The target was adenosylhomocysteine nucleosidase from Eubacteriales.

Target sequence: MNKILIVSALYQEIEAVEHYIEGKSDWKKISANWYVNDKSKKEVFVKVLGVGKVNAAIGTTDAINQVNPDLIVNVGVAGGLDDKLSVGSLVIGTDYVQVDLKTILPENMPVINDTPDYIIEKLSEIAKKKALDYKTGRIATGDFVLYEGRKRRQIKREYNPLAFDMETAAVAQVATAKGIDFVGIRSFSDMANKKTITKLSSNIQKGKNQELRKKVFSEPVELILDYIDIA

Starting nanobody, numbered sequentially along the chain: QVQLQESGGGLVQPGGSLRLSCAASGFTFPFALESWVRQAPGEGREWVSTIVVISGSTYYADSVEGRFTIARDNVKNTLYLLMDSLKSDDTAVYYCARLEVLHLVPLDEYWGQGTQVTVSS

Backbone model:
Amino acid sequence: MNKILIVSALYQEIEAVEHYIEGKSDWKKISANWYVNDKSKKEVFVKVLGVGKVNAAIGTTDAINQVNPDLIVNVGVAGGLDDKLSVGSLVIGTDYVQVDLKTILPENMPVINDTPDYIIEKLSEIAKKKALDYKTGRIATGDFVLYEGRKRRQIKREYNPLAFDMETAAVAQVATAKGIDFVGIRSFSDMANKKTITKLSSNIQKGKNQELRKKVFSEPVELILDYIDIA
Amino acid sequence: QVQLQESGGGLVQPGGSLRLSCAASGFTFPFALESWVRQAPGEGREWVSTIVVISGSTYYADSVEGRFTIARDNVKNTLYLLMDSLKSDDTAVYYCARLEVLHLVPLDEYWGQGTQVTVSS
Repeated sequence: MNKILIVSALYQEIEAVEHYIEGKSDWKKISANWYVNDKSKKEVFVKVLGVGKVNAAIGTTDAINQVNPDLIVNVGVAGGLDDKLSVGSLVIGTDYVQVDLKTILPENMPVINDTPDYIIEKLSEIAKKKALDYKTGRIATGDFVLYEGRKRRQIKREYNPLAFDMETAAVAQVATAKGIDFVGIRSFSDMANKKTITKLSSNIQKGKNQELRKKVFSEPVELILDYIDIA
Repeated sequence: QVQLQESGGGLVQPGGSLRLSCAASGFTFPFALESWVRQAPGEGREWVSTIVVISGSTYYADSVEGRFTIARDNVKNTLYLLMDSLKSDDTAVYYCARLEVLHLVPLDEYWGQGTQVTVSS
């Protein structure tokens, strides 16, 4: 594993790559979005995709053609769908589904299983060492914001996911089509429910969430870079 | 630069009605919660109502549910609060706010300057 492509929907979700590397003497910035470790010769490329499945697929395909990576990593934030996890928790993806992709057979939703077990195991070891609150499991993706109780319950029953976002399963689908290993790593910014909307609305302008927000954006990046740094 | 401008406040008798407007401009990020928040003299801010810009879903505080209606004109980018059956407790400065979100993570928030609503007999 020598070339790693890290992608996210928004710059805020991948901003921590530069901050992580600035603190490390072994890493060099070659140009915008391209970093090399001088000892291991591993390369990290970053790409901001834009929001949603179409933007994710276009941007990932373009980045693959430019980089030819050995591993694709999608980082960012997600809505939590597991009752035992909370805001600030993290999910390491094992498999990926699109909840709004219809086929000729309505019950036939594509499941993407392109995350190697050894990557999941190593990321889990690092997460445990960092004392992170995390699980491994399914990430669900759709081109909408999830917060409605009825739809939330339906998705949980039908797909049994740990997390919901707008890009991960689309990136996973592209990676599978290109024969490239993939992992999605998402932190929970919210629990994908109505209480989050009313809480956010009532707490507008509270600065106390700024540190939690920064942590939520940075933790998936720090986890994968810690893995790359020791692998 | 995002700008929010409220209008439509004023003096009204109990049982009366008002329509507040909030004209929004300068934003490029489409995923947002838009809200009305009020502040009575000497009190903290109280959330009134929220609309999810993309889906149109609406939410209300218990104190106003059934009396107030939040709405949005997506062509004009204007947020409304239709207030019916007004009570003296509804006297406050009413602010509109826009919270840009990614999967409900708060990104940037913007506030108008407020419009005074006074309900008195």

All structures and effects on binding were predicted by computer, not measured.

## Design 1: position 59

Tyr59→Leu appeared inconsequential for predicted binding and was not kept. In the binder's CDR2 loop, Tyr59 had rested against target Tyr147, Lys194 and Ile197. The smaller leucine reached only Ile197, suggesting that the ring's other contacts added little in this setting.

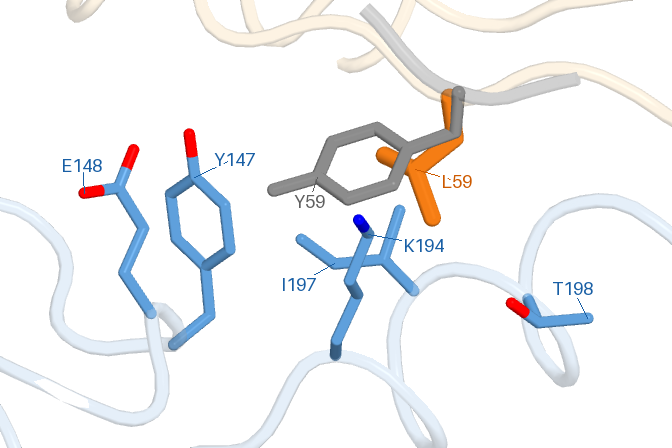
Tyr59→Leu near target Tyr147, Lys194 and Ile197, with the old side chain gray, the new one orange and target residues blue. Each close-up shows one of several predicted models, with close polar atoms joined by dashes; the text counts only contacts that most of the models share.

## Design 2: positions 31, 102 and 107

Adding Phe31→Tyr + Leu102→Gln + Leu107→Asn was expected to weaken binding. Phe31 in CDR1 had touched target Val51 and Met166. In CDR3, Leu102 had met target Leu10, Glu13 and Val77, and Leu107 target Phe217. The variant could not be placed reliably. Each mutation brought polarity to largely nonpolar contacts, but none could be blamed individually.

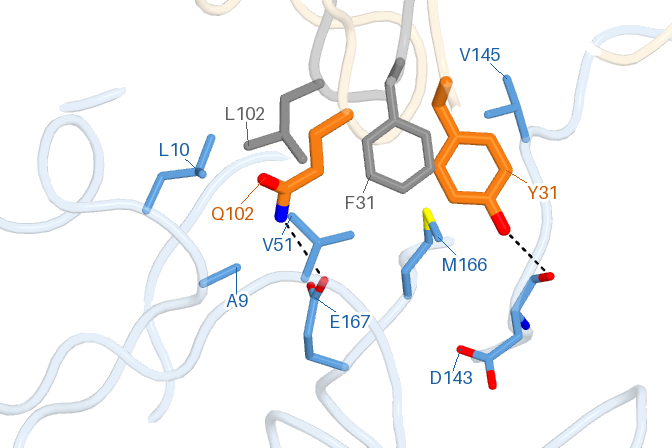
Leu102→Gln and Phe31→Tyr near target Leu10, Val51 and Met166.

## Design 3: position 52

Val52→Ser gave a weaker predicted binder than the starting design. Val52 in CDR2 had lain against target Tyr147 and Ile197, and with serine no dependable complex emerged. A small hydroxyl-bearing side chain probably covered those hydrophobic surfaces poorly.

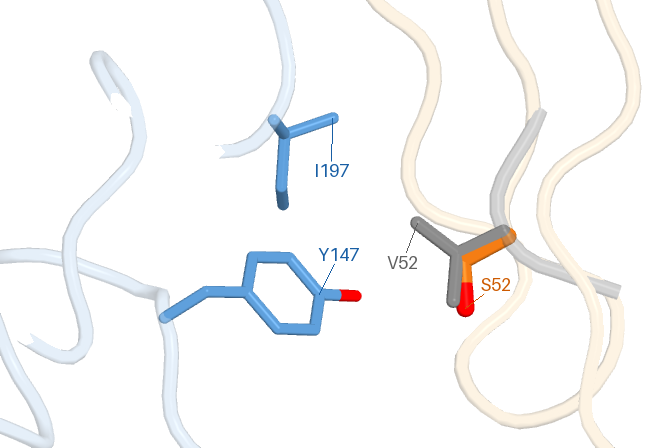
Val52→Ser, overlaid on the earlier pose, beside target Tyr147 and Ile197.

## Design 4: position 109

With Glu109→Arg, affinity was predicted to fall. Glu109 in CDR3 had contacted target Ile204 and Gln205, hydrogen-bonding to the latter's backbone. The variant's placement was uncertain, but a longer side chain of opposite charge may have been unable to preserve that arrangement.

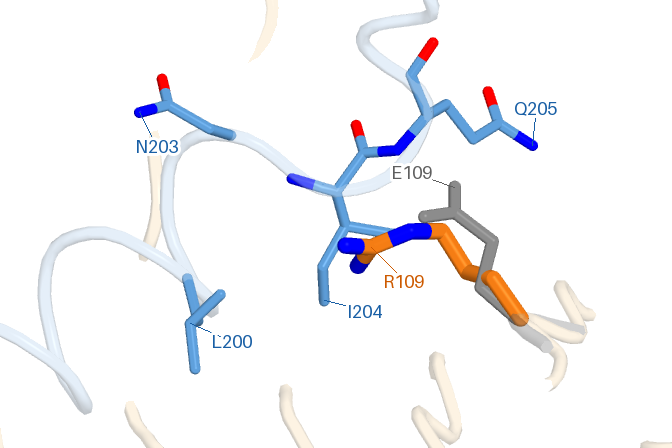
Glu109→Arg, overlaid on the earlier pose, near target Ile204 and Gln205.

## Design 5: positions 59, 101 and 102

The modelled affinity conferred by Tyr59→Leu + Val101→Ile + Leu102→Trp exceeded that of the start, making this the best design so far. Trp102 kept leucine's contacts with target Leu10, Glu13 and Val77, reached Val51 and Met166, and hydrogen-bonded to Glu13. Its indole, a broad ring system with an NH donor, plausibly suited this hydrophobic site with an acidic neighbour.

Leu59 touched target Lys194, Ile197 and Thr198, while neither residue at binder position 101 made steady contact. Binder Ser55 and Ser57 lost their hydrogen bonds to target Tyr147. This comparison alone could not divide the credit among the mutations.

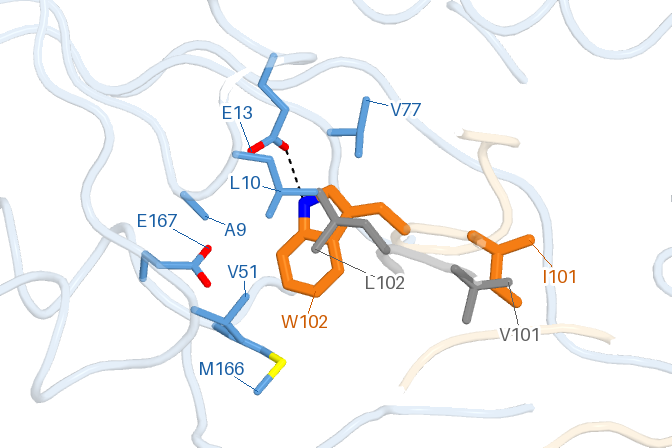
Leu102→Trp and Val101→Ile with target Leu10, Glu13, Val51, Val77 and Met166.

## Design 6: position 107

Leu107→Asn was predicted to leave the binder far less able to bind. Leu107 had leaned on target Gln12 and Phe217, with its backbone hydrogen-bonded to Arg213. The variant had no convincing bound arrangement. Short, polar asparagine was probably a poor partner for the phenylalanine ring.

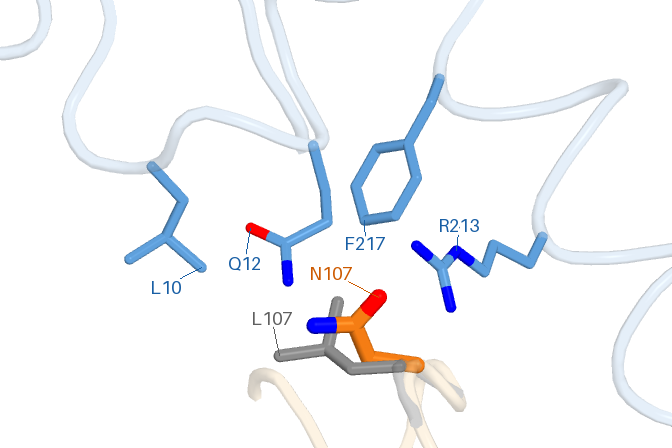
Leu107→Asn, overlaid on the earlier pose, near target Gln12, Arg213 and Phe217.

## Design 7: position 59

Leu59→Tyr appeared beneficial to modelled binding, and the best design so far now carried only Val101→Ile + Leu102→Trp. The restored tyrosine touched target Lys194 and Ile197 but not Thr198. Binder Val52 shifted from target Ile197 to Tyr147, which binder Ile101 also reached, and binder Thr50 met target Ile197.

Because leucine and tyrosine had been equivalent in Design 1, the preference seemed to depend on the surrounding sequence. Tyrosine's own contacts did not explain it.

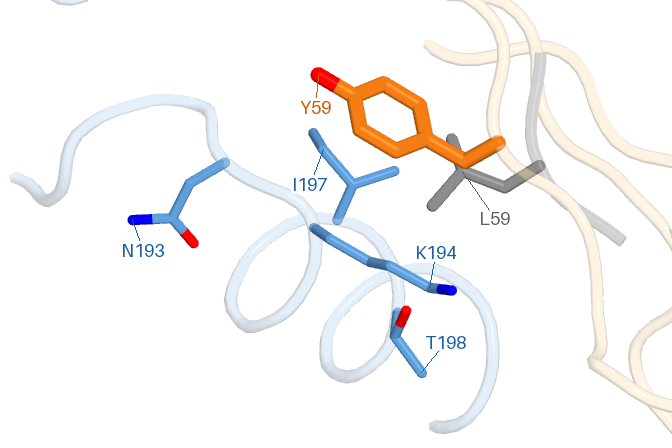
Leu59→Tyr beside target Lys194, Ile197 and Thr198.

## Design 8: position 109

Adding Glu109→Pro was expected to make binding much weaker. Glu109 had by now contacted only target Ile204, and the variant could not be positioned with confidence. That contact hardly explained so large a loss. Proline restricts the backbone and lacks an amide hydrogen, so it may have distorted CDR3.

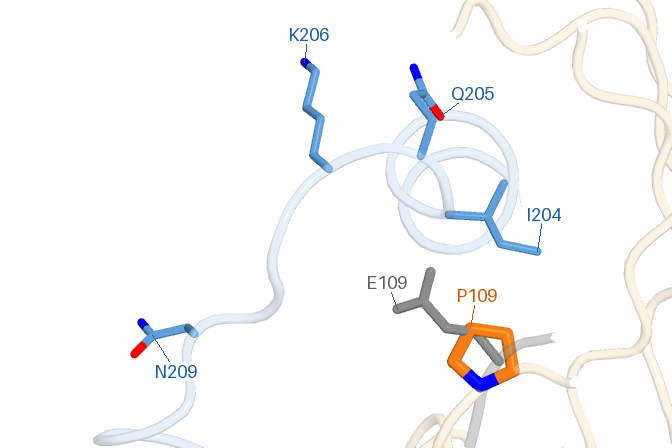
Glu109→Pro near target Ile204 and Gln205.

## Design 9: position 107

Leu107→Gln gave a far weaker predicted binder than the best design so far. Leucine had rested on target Gln12 and Phe217, whereas glutamine yielded no reliable complex. Since glutamine is longer than asparagine and also fared badly, the position seemed to need hydrophobicity more than reach.

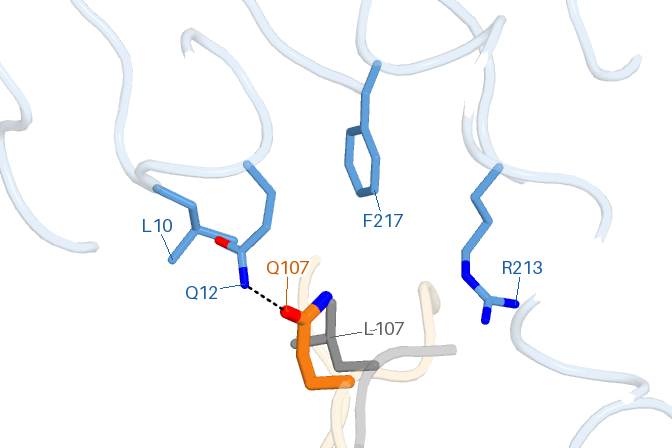
Leu107→Gln near target Gln12 and Phe217.

## Design 10: positions 52, 54 and 102

With Val52→Pro + Ile54→Ala + Trp102→Tyr, affinity was predicted to drop. Pro52 retained valine's contact with target Tyr147. Ile54, also in CDR2, had only grazed target Val145 and Tyr147, and alanine made no lasting contact. Tyr102 hydrogen-bonded to target Glu167 and Arg186 instead of Glu13, and no longer reached Met166. This design could not separate the three effects.

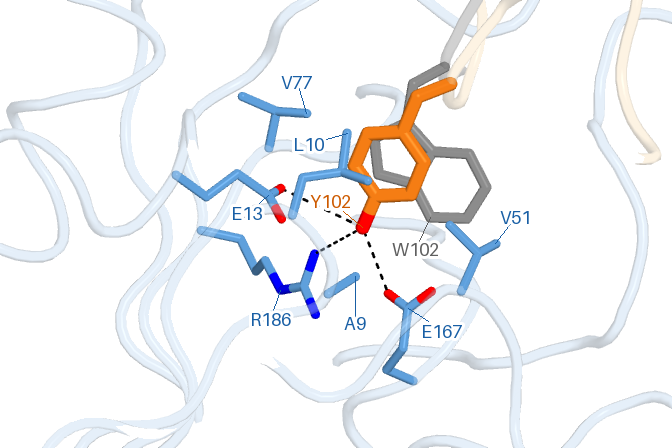
Trp102→Tyr among target Glu13, Val51, Glu167 and Arg186.

## Design 11: position 102

The computed affinity with Trp102→Leu trailed far behind that of the best design so far. Tryptophan had spanned target Leu10, Val51, Val77 and Met166 while hydrogen-bonding to Glu13, and leucine left the placement unresolved. This single reversion supported Trp102 as a major contributor, although the contacts did not explain why leucine had allowed a defined complex at the start.

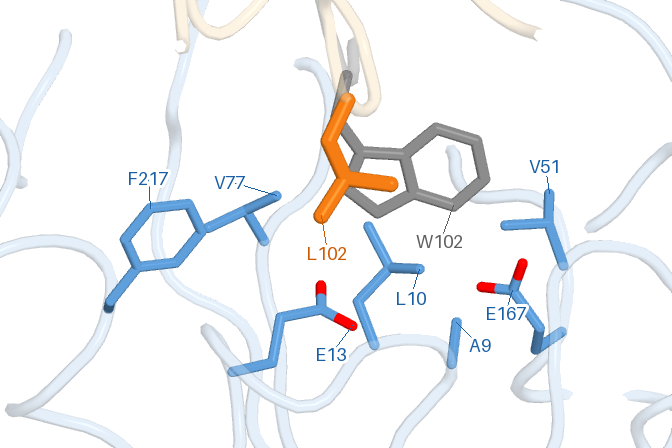
Trp102→Leu among target Leu10, Glu13, Val51 and Val77.

## Design 12: position 102

Trp102→Tyr alone was predicted to leave the binder less able to bind. As in Design 10, tyrosine gained target Ala9 and hydrogen bonds to Glu167 and Arg186, but gave up Met166 and the bond to Glu13. The penalty was milder than with leucine, suggesting that a smaller aromatic ring partly replaced the indole. New hydrogen bonds evidently did not guarantee improvement.

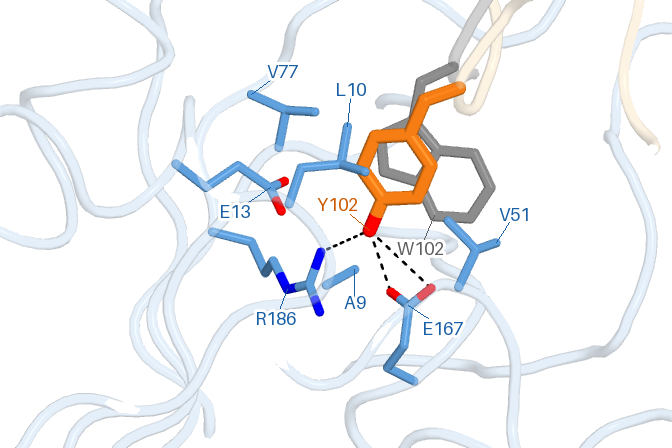
Trp102→Tyr with target Ala9, Glu13, Glu167 and Arg186.

## Design 13: positions 97, 104 and 107

Ala97→Arg + Leu104→Asn + Leu107→Gln appeared highly detrimental to predicted binding. Within CDR3, Ala97 had just brushed target Ile204, Leu104 had met target Tyr147, Met191, Ala192 and Leu200, and Leu107 target Gln12 and Phe217. No trustworthy complex emerged. Leu107→Gln had been very damaging alone, so little could be inferred about its companions.

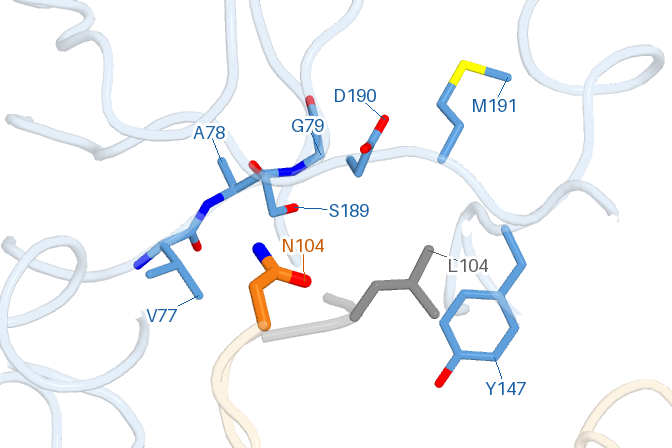
Leu104→Asn, overlaid on the earlier pose, near target Tyr147, Ser189, Asp190 and Met191.

## Design 14: positions 102, 103 and 109

Adding Trp102→Tyr + His103→Tyr + Glu109→Trp was expected to weaken binding greatly. Tyr102 lost target Met166 but hydrogen-bonded to Glu13 and Glu167. His103 had touched target Val77, Ala78 and Asp165, with its backbone bonded to Ser189. Tyr103 exchanged Ala78 for Met166 and bonded instead to target Glu167 and the Met166 backbone. Trp109 still touched target Ile204.

The loss exceeded that from Trp102→Tyr alone, implicating one or both other mutations, but the contacts offered no clear cause.

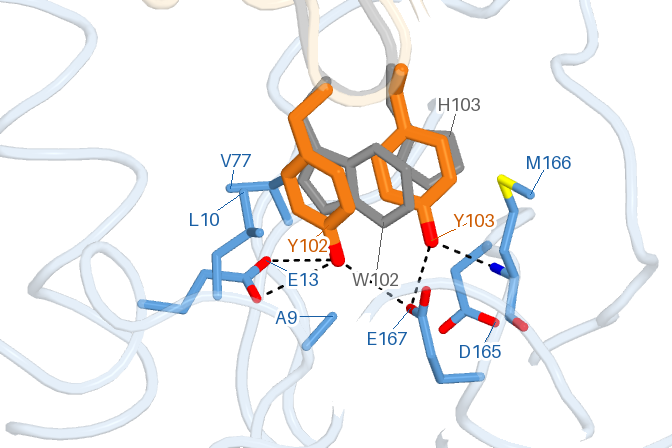
Trp102→Tyr and His103→Tyr near target Glu13, Asp165, Met166 and Glu167.

## Design 15: position 104

Leu104→Gly gave a stronger predicted binder than the best design so far and was kept. Leucine's contacts with target Tyr147, Met191, Ala192 and Leu200 gave way to hydrogen bonds from the glycine backbone to target Ser189 and Asp190. Flexible and without a side chain, glycine may have let the loop settle against these polar residues.

Binder His103 lost its own bond to target Ser189, while binder Val52, Ile54 and Leu99 gained contacts with target Ile197, Val145 and Leu200, respectively.

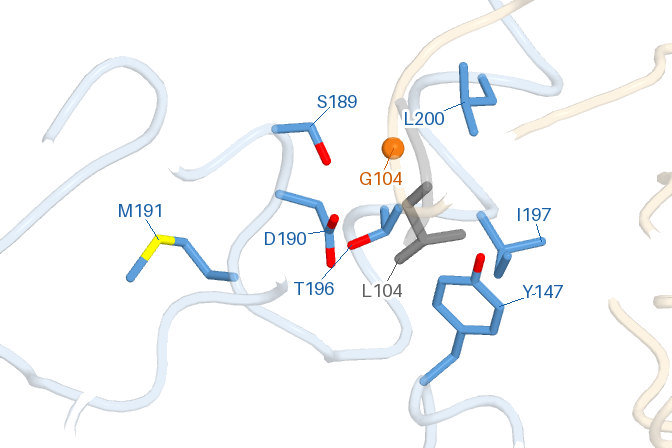
Leu104→Gly near target Tyr147, Ser189, Asp190 and Leu200.

## The resulting nanobody

The overall best design carried Val101→Ile + Leu102→Trp + Leu104→Gly. It was predicted to bind far better than the start, through a confidently modelled interface.

Final sequence: QVQLQESGGGLVQPGGSLRLSCAASGFTFPFALESWVRQAPGEGREWVSTIVVISGSTYYADSVEGRFTIARDNVKNTLYLLMDSLKSDDTAVYYCARLEIWHGVPLDEYWGQGTQVTVSS

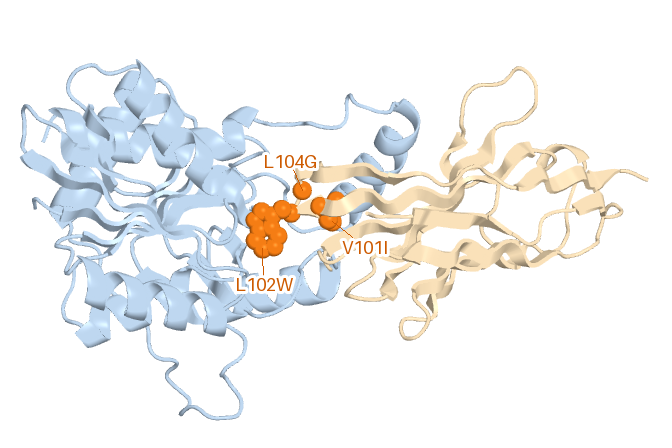
The final complex, with the target pale blue, the binder pale orange and side chains that differ from the start as orange spheres.

The predictions favored an interface built around CDR3. Position 102 preferred tryptophan, covering the target's hydrophobic site and bonding to Glu13. Position 104 preferred glycine, with its backbone against target Ser189 and Asp190, and position 107 hydrophobic leucine against target Phe217. In CDR2, Val52 supplied nonpolar contact with target Tyr147 and Ile197, and Tyr59 was preferred in the improved background. The individual contributions of binder Phe31, Ile101 and His103 were never isolated.

The changes to avoid, according to the predictions, were smaller side chains at binder position 102, polar amides at 107, serine at 52, and arginine or proline in place of Glu109.